The target is the ribosome maturation factor RimM from Enterobacterales.

Target sequence: MNKLLSSIITAAQVKPIKPIIIGKIKSAYGIRGQLKVVSFTKETANIFTYQPWFVKKNQWQQIKLESWKLYNKNLIISIINIKNREAAILLTNCEIVIETAQLPELEKGQYYWKDLIGCQVITVNGYNMGKVVNLIETGSNEVLVVKSNPKDAFGIRERLIPFLDIQVIKNVDIMAKFIEVIWDPKF

Starting minibinder: QNRIETLLNQLKKIKKFLEKSKKDTEEKKEMLKDVKKIIKELEKAIKDGDYDEEEEFQFGDKKATFQSLLFLFIYNYQRFFKLKEKENQ

This is the structural model for those sequences.
Amino acid sequence: MNKLLSSIITAAQVKPIKPIIIGKIKSAYGIRGQLKVVSFTKETANIFTYQPWFVKKNQWQQIKLESWKLYNKNLIISIINIKNREAAILLTNCEIVIETAQLPELEKGQYYWKDLIGCQVITVNGYNMGKVVNLIETGSNEVLVVKSNPKDAFGIRERLIPFLDIQVIKNVDIMAKFIEVIWDPKF
Amino acid sequence: QNRIETLLNQLKKIKKFLEKSKKDTEEKKEMLKDVKKIIKELEKAIKDGDYDEEEEFQFGDKKATFQSLLFLFIYNYQRFFKLKEKENQ
């Protein structure tokens, strides 16, 4: 067994419970064992708030970060005991995974879930896509579960609409029980 | 009603848009590859009947939850949205 690899990746062989992919190790960076990472989280740096990370190379392994930085729009990390390019290359293309229990509780946003449930969801062009029946937390943004009206013009029974302010959500009116969205109703 | 099928259909629409795009950038190619892989694994999970909104299920060579798939969808939708905005400029 490679002694260096086992000392770098601790808590080996413990599978994460209900794993969630939150990013990916893209490539080695430089010669001192740094790595480029792609974050799938809403804010790029939020990926570092979800500790510990798990990767699967041959087995599930927990990794322990030493440091990270943003440089030229790249997320660069150092992992404890990975000090050269050869060791770093072993982790390329590994997905970065956390356990579902590591997801933060619904962040205090502008709206409680109970207030969004029951709202009609209407596109900016006036098409009524149906009613919010549930929300799902993902670790970045909530997703509206929208049950379509029975005679939906596009034959879609349910839509999953991410609660992305400005990009998707244009207006929320809790008093009038509607949410205006920038969304193609064919989706 | 099956939310994994809803998610699959939404990803297929992103795929269709990417396939119709006239631009052949590395960003488009990478996004299309990622979306195709997710679609393939979702179709397999549906075919095998090995999925559950509340439990882990087999997804490629690993286990996934419906929450983790939504995370991937949001990520790819944001990439898709940025690509759409570039094509409108």

All structures and binding outcomes here were predicted by computer, and none was checked by experiment.

## Design 1: Y75P

Y75, in the binder's helix 3, had no consistent contact with the target. With Y75P, the design ranked worse than the starting sequence, which remained the current lead. The variant could not be placed reliably on RimM. Proline lacks a backbone NH for helical hydrogen bonding, so it probably distorted a helix that supplied much of the interface.

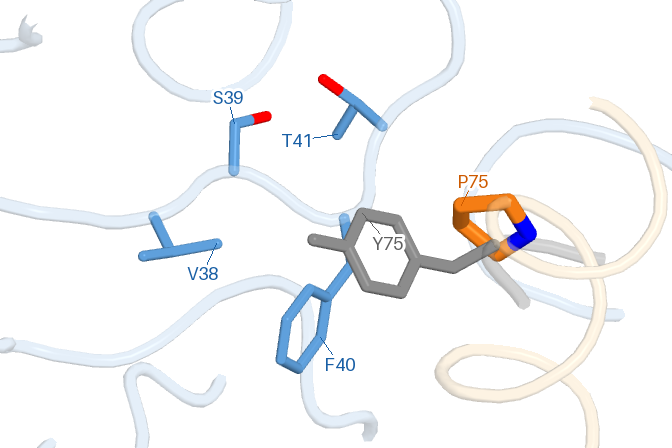
Y75P with target V38, S39, F40 and T41, showing the old side chain in gray, the new in orange and the target's residues in blue. These views use one predicted model apiece and draw its polar contacts as dashes; the text counts only contacts that most of the models share.

## Design 2: T65N and I74Q

T65N changed a loop residue with no stable target contact, while I74Q replaced a helix 3 side chain lying against target T138, N141 and V143. Predicted binding was weaker, and no dependable binding mode emerged. A polar amide may have suited the surface near target V143 poorly, although neither mutation was tested alone.

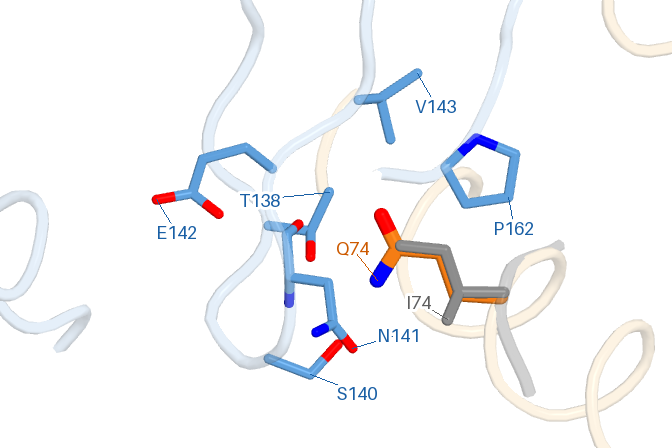
I74Q overlaid on the earlier pose, near target T138, N141 and V143.

## Design 3: F73A

F73A removed a helix 3 ring that rested on target P162. Predicted affinity fell, and the binder's placement became uncertain. Aromatic rings stack well against proline, and alanine was probably too short to fill the space.

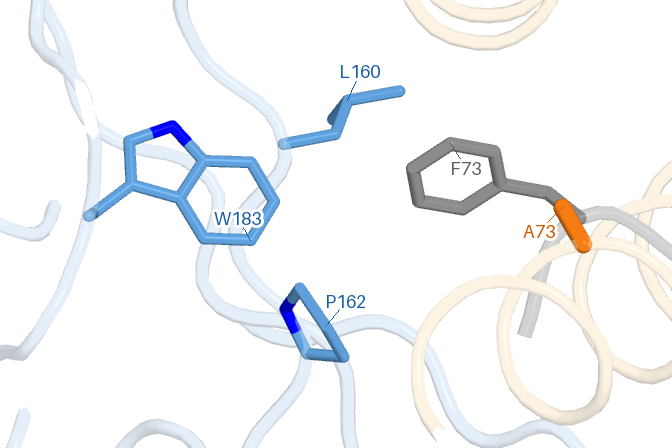
F73A with target L160, P162 and W183.

## Design 4: L7A

In helix 1, L7A shortened a leucine that only grazed target L160. The design ranked lower and gave no trustworthy complex. So faint a contact hardly explained the loss; the leucine may also have supported the binder's own fold.

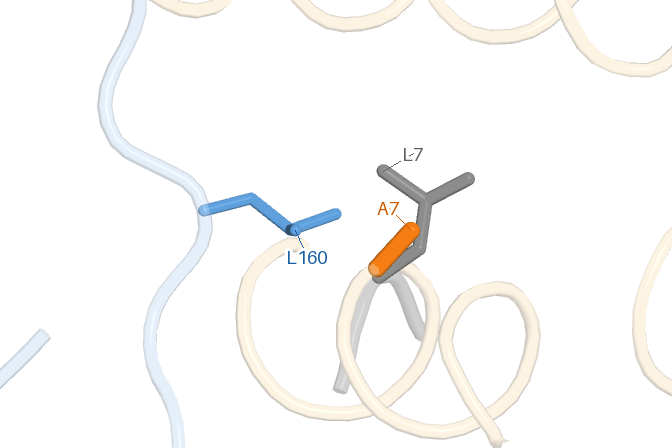
L7A beside target L160.

## Design 5: I74V

I74V trimmed one carbon from the isoleucine that met target T138, N141 and V143. Predicted binding was stronger, and this design became the current lead. The valine sat against target P162 and L164 instead, and binder F73 gained contact with target F187. A smaller side chain that stayed hydrophobic may have let helix 3 settle better onto this nonpolar patch.

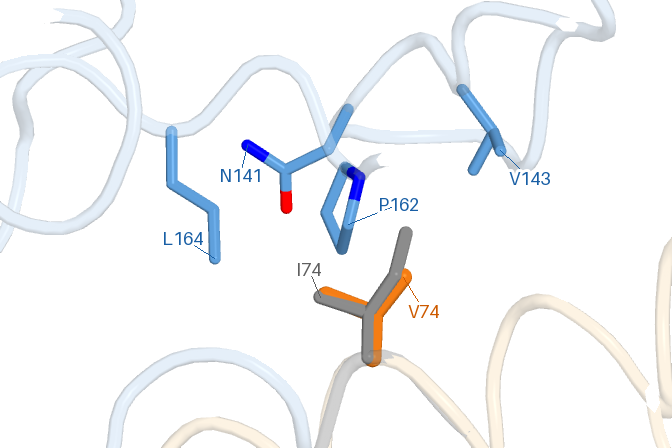
I74V near target N141, V143, P162 and L164, with the old binder overlaid on the new pose.

## Design 6: E26D and L70F

E26D altered a helix 2 residue without a persistent target contact, and L70F enlarged a helix 3 leucine nestled among target I136, T138 and V143. Predicted affinity fell sharply, with no reliable placement of the binder. Crowding by the rigid ring was a plausible cause, but its effect could not be separated from that of E26D.

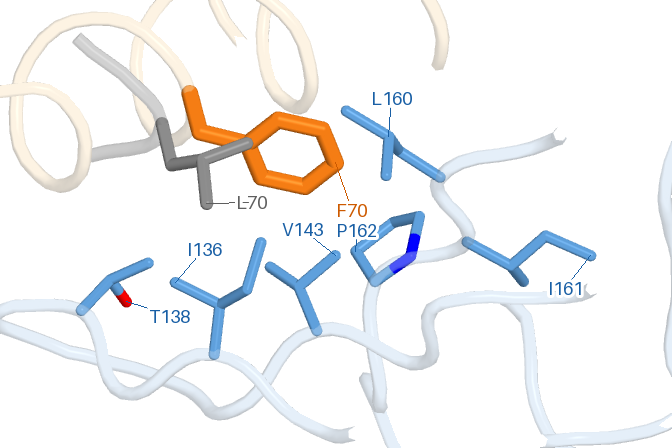
L70F among target I136, T138, V143 and L160.

## Design 7: R3L

R3L replaced a helix 1 arginine that leaned on target V145 and E158 and formed a salt bridge with the latter. The design ranked about the same, so the current lead was kept.

Leucine touched target I136 and V145, while binder T6 reached target E158 and R159, hydrogen bonding to E158. Binder Q10 and F73 lost contact with target F187, and binder K13 lost its hydrogen bond to the backbone of target K186. The new contacts apparently offset these losses and the missing salt bridge.

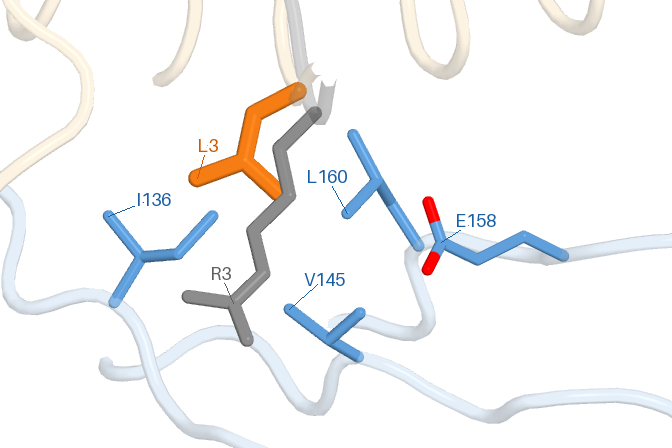
R3L near target I136, V145 and E158, with the old binder overlaid on the new pose.

## Design 8: R3K

R3K kept a positive charge where arginine met target V145 and E158. Predicted binding weakened, and the model did not settle on a convincing complex. Charge alone seemed insufficient: lysine may have matched neither arginine's hydrogen bonding geometry nor leucine's hydrophobic packing.

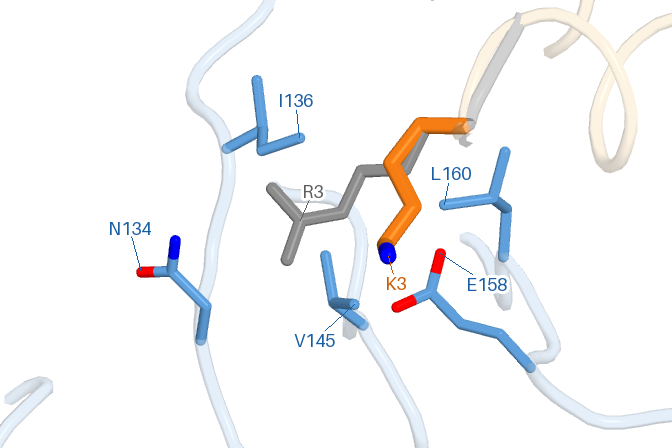
R3K overlaid on the earlier pose, near target V145, E158 and L160.

## Design 9: K13E

K13E reversed the charge of a helix 1 lysine that touched target F187 and hydrogen bonded to the backbone of target K186. This design ranked worse. Glutamate kept the F187 contact but not the hydrogen bond, the binder shifted, and its F73 and Y77 came away from target F187. The likely reason was that a carboxylate cannot donate a hydrogen bond to a backbone carbonyl.

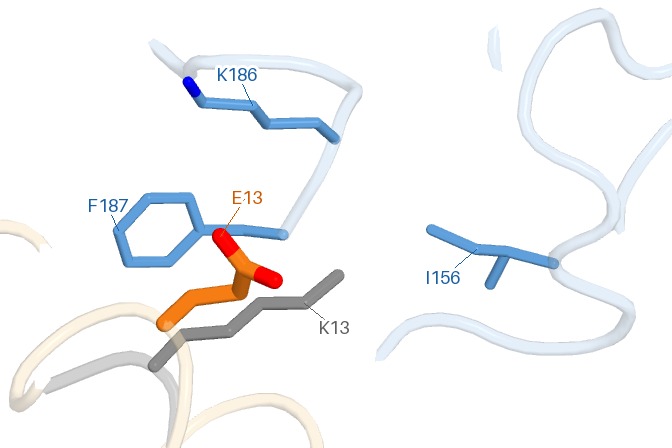
K13E with target I156, K186 and F187.

## Design 10: Q1M and F81M

Q1M changed the binder's N-terminal residue, which brushed target R157, and F81M replaced a helix 3 ring lying on target Q167. Predicted affinity rose greatly, and both mutations were carried forward in the current lead.

Binder M1 still only brushed target R157, and binder M81 had no consistent partner. The binder moved, bringing its R3 and L7 against target L160, while its Q67 lost a hydrogen bond to the backbone of target E137. Removing the bulky ring may have allowed better seating, but the gain could be assigned only to the pair.

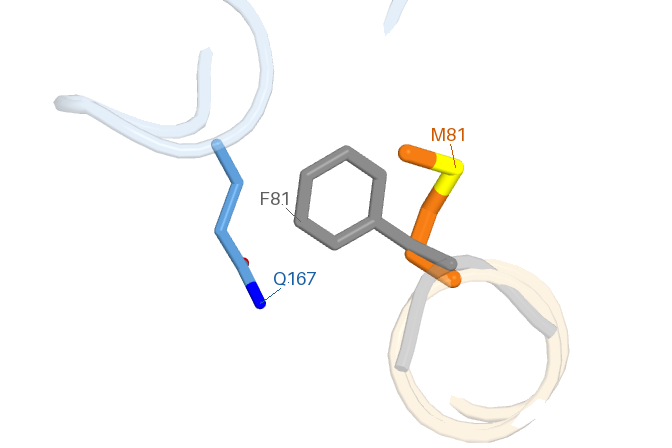
F81M beside target Q167.

## Design 11: R3A

R3A cut back the arginine, which now contacted target V145 and L160 as well as pairing with E158. The design ranked lower than the current lead. Alanine scarcely reached target E158 and L160, and binder F71 lost target T138. Binder T6 picked up target E158 and R159, and binder F73 picked up target L160, but these gains apparently could not replace the arginine's packing and salt bridge.

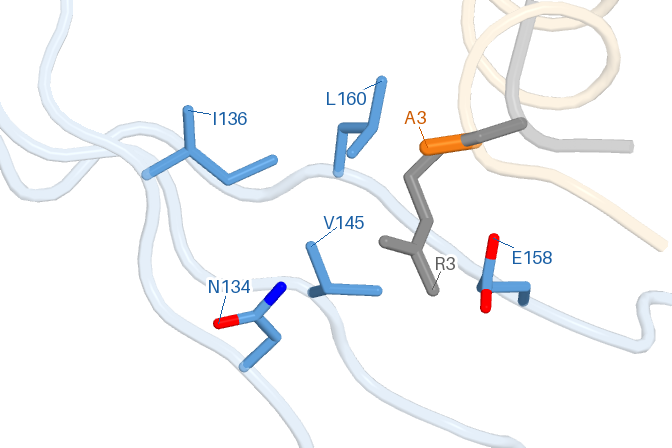
R3A with target V145, E158 and L160.

## Design 12: T6S

T6S took a methyl group from a helix 1 threonine resting on target L160. Predicted binding was much weaker. Serine still touched L160, although binder R3 no longer did. The methyl may have helped organize this cluster, but the small change in contacts did not account for so large a loss.

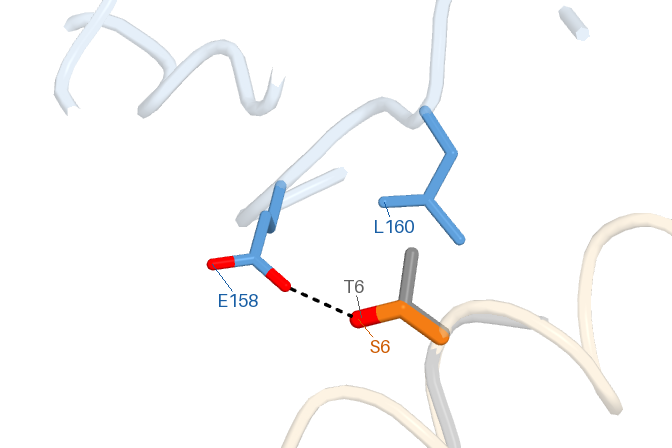
T6S near target E158 and L160, with the old binder overlaid on the new pose.

## Design 13: R3L and F71L

R3L again replaced the arginine engaged with target V145, L160 and E158, and F71L shrank a helix 3 residue touching target T138. Together they lowered predicted affinity.

The leucines kept target V145 and T138, respectively, but the salt bridge was gone, and binder Q10, F73 and Y77 all lost target F187. Binder T6 gained target E158 and R159, and binder F73 gained target L160. Since R3L had been neutral earlier, either F71L was costly or the arginine mattered more in the shifted pose.

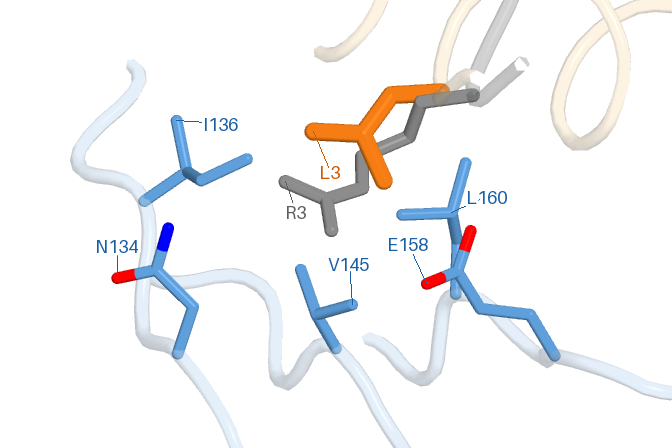
R3L with target I136, V145, E158 and L160.

## Design 14: F80Y

F80Y added a hydroxyl to the helix 3 ring that lay against target F187. The design ranked higher and became the current lead. Tyrosine kept the same partner, so the contacts left the gain unexplained. Its hydroxyl might have suited a partly exposed position while preserving aromatic packing.

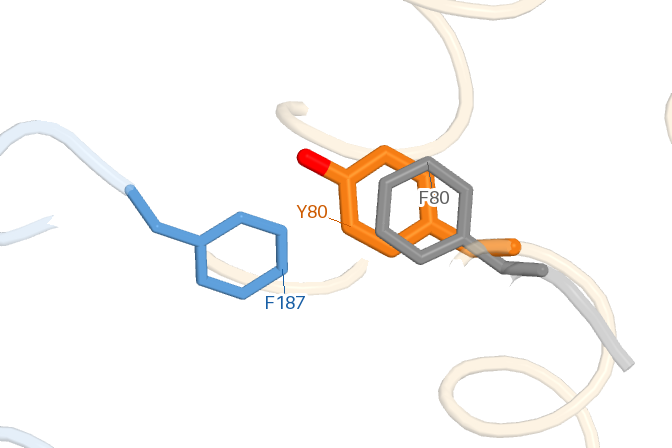
F80Y beside target F187.

## Design 15: L7E and F71L

L7E put a negative charge where leucine met target L160, and F71L replaced the ring on target T138. This combination ranked far worse and could not be positioned with confidence. Burying a carboxylate against a hydrophobic side chain was probably costly, consistent with L7A in suggesting a need for nonpolar bulk, though F71L may have contributed.

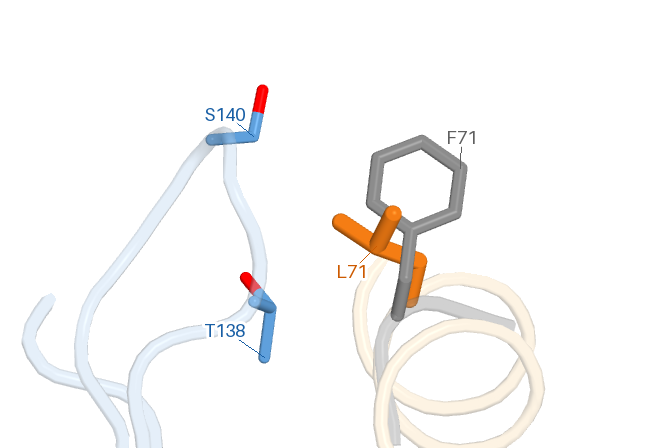
F71L with target T138 and S140.

## Design 16: Y80M

Y80M exchanged the tyrosine on target F187 for a flexible, nonaromatic side chain. Predicted binding was weaker. Methionine still reached F187, which suggested that a flat ring made the better partner for it.

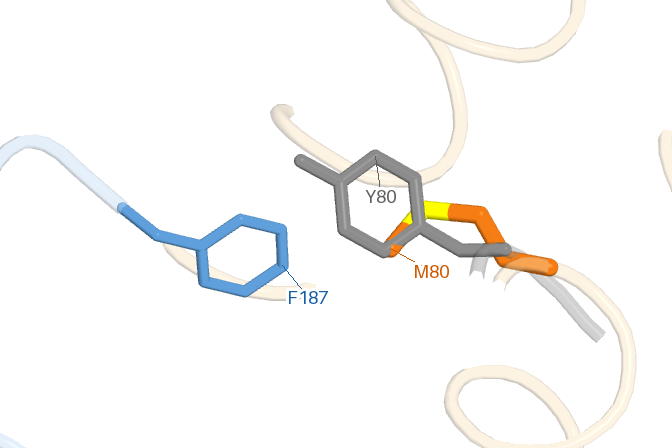
Y80M beside target F187.

## Design 17: Q67I

Q67I replaced a helix 3 glutamine in marginal contact with target I136, E137 and T138. Predicted affinity fell, and the current lead stood. Isoleucine did pack against target T138, but a branched hydrophobic group may have suited this partly polar edge less well than an amide.

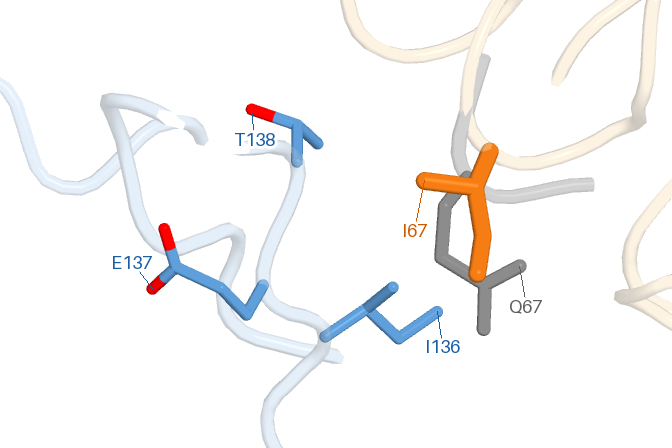
Q67I with target I136, E137 and T138.

## What the predictions favored

Design 14 was the best overall. It carried Q1M, I74V, F80Y and F81M and ranked far better than the start, with a confidently predicted interface.

Its sequence: MNRIETLLNQLKKIKKFLEKSKKDTEEKKEMLKDVKKIIKELEKAIKDGDYDEEEEFQFGDKKATFQSLLFLFVYNYQRYMKLKEKENQ

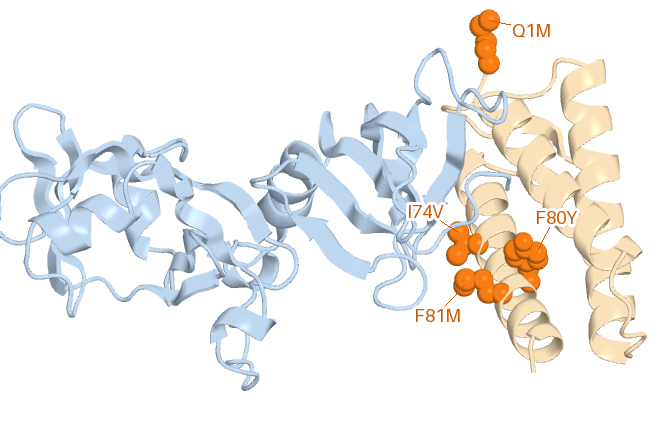
The final complex, with the target in pale blue, the binder in pale orange and side chains that differ from the start as orange spheres.

The predictions favored a largely hydrophobic interface built from two binder helices. On helix 1, R3, T6, L7 and Q10 surrounded target L160. Position 6 favored threonine over serine, and position 7 favored leucine. Arginine at position 3 combined packing with a salt bridge to target E158, although leucine matched it in an earlier lead. Binder Q10 and K13 hydrogen bonded to the target backbone at L160 and K186, respectively.

On helix 3, binder F66, L70 and F71 covered the area around target I136 and T138. Target P162 was best served by a ring at binder position 73 and a compact valine at 74. Binder F73, Y77 and Y80 gathered around target F187, with tyrosine preferred at 80. Methionine at 81, favored together with Q1M, ended up against target V168.

The predictions argued against proline within helix 3, alanine at binder positions 3, 7 or 73, lysine at 3, glutamate at 13, isoleucine at 67 and methionine at 80. A charge at 7, a larger residue at 70, a smaller one at 71 and a polar one at 74 also looked unfavorable, though each was tested only alongside another mutation.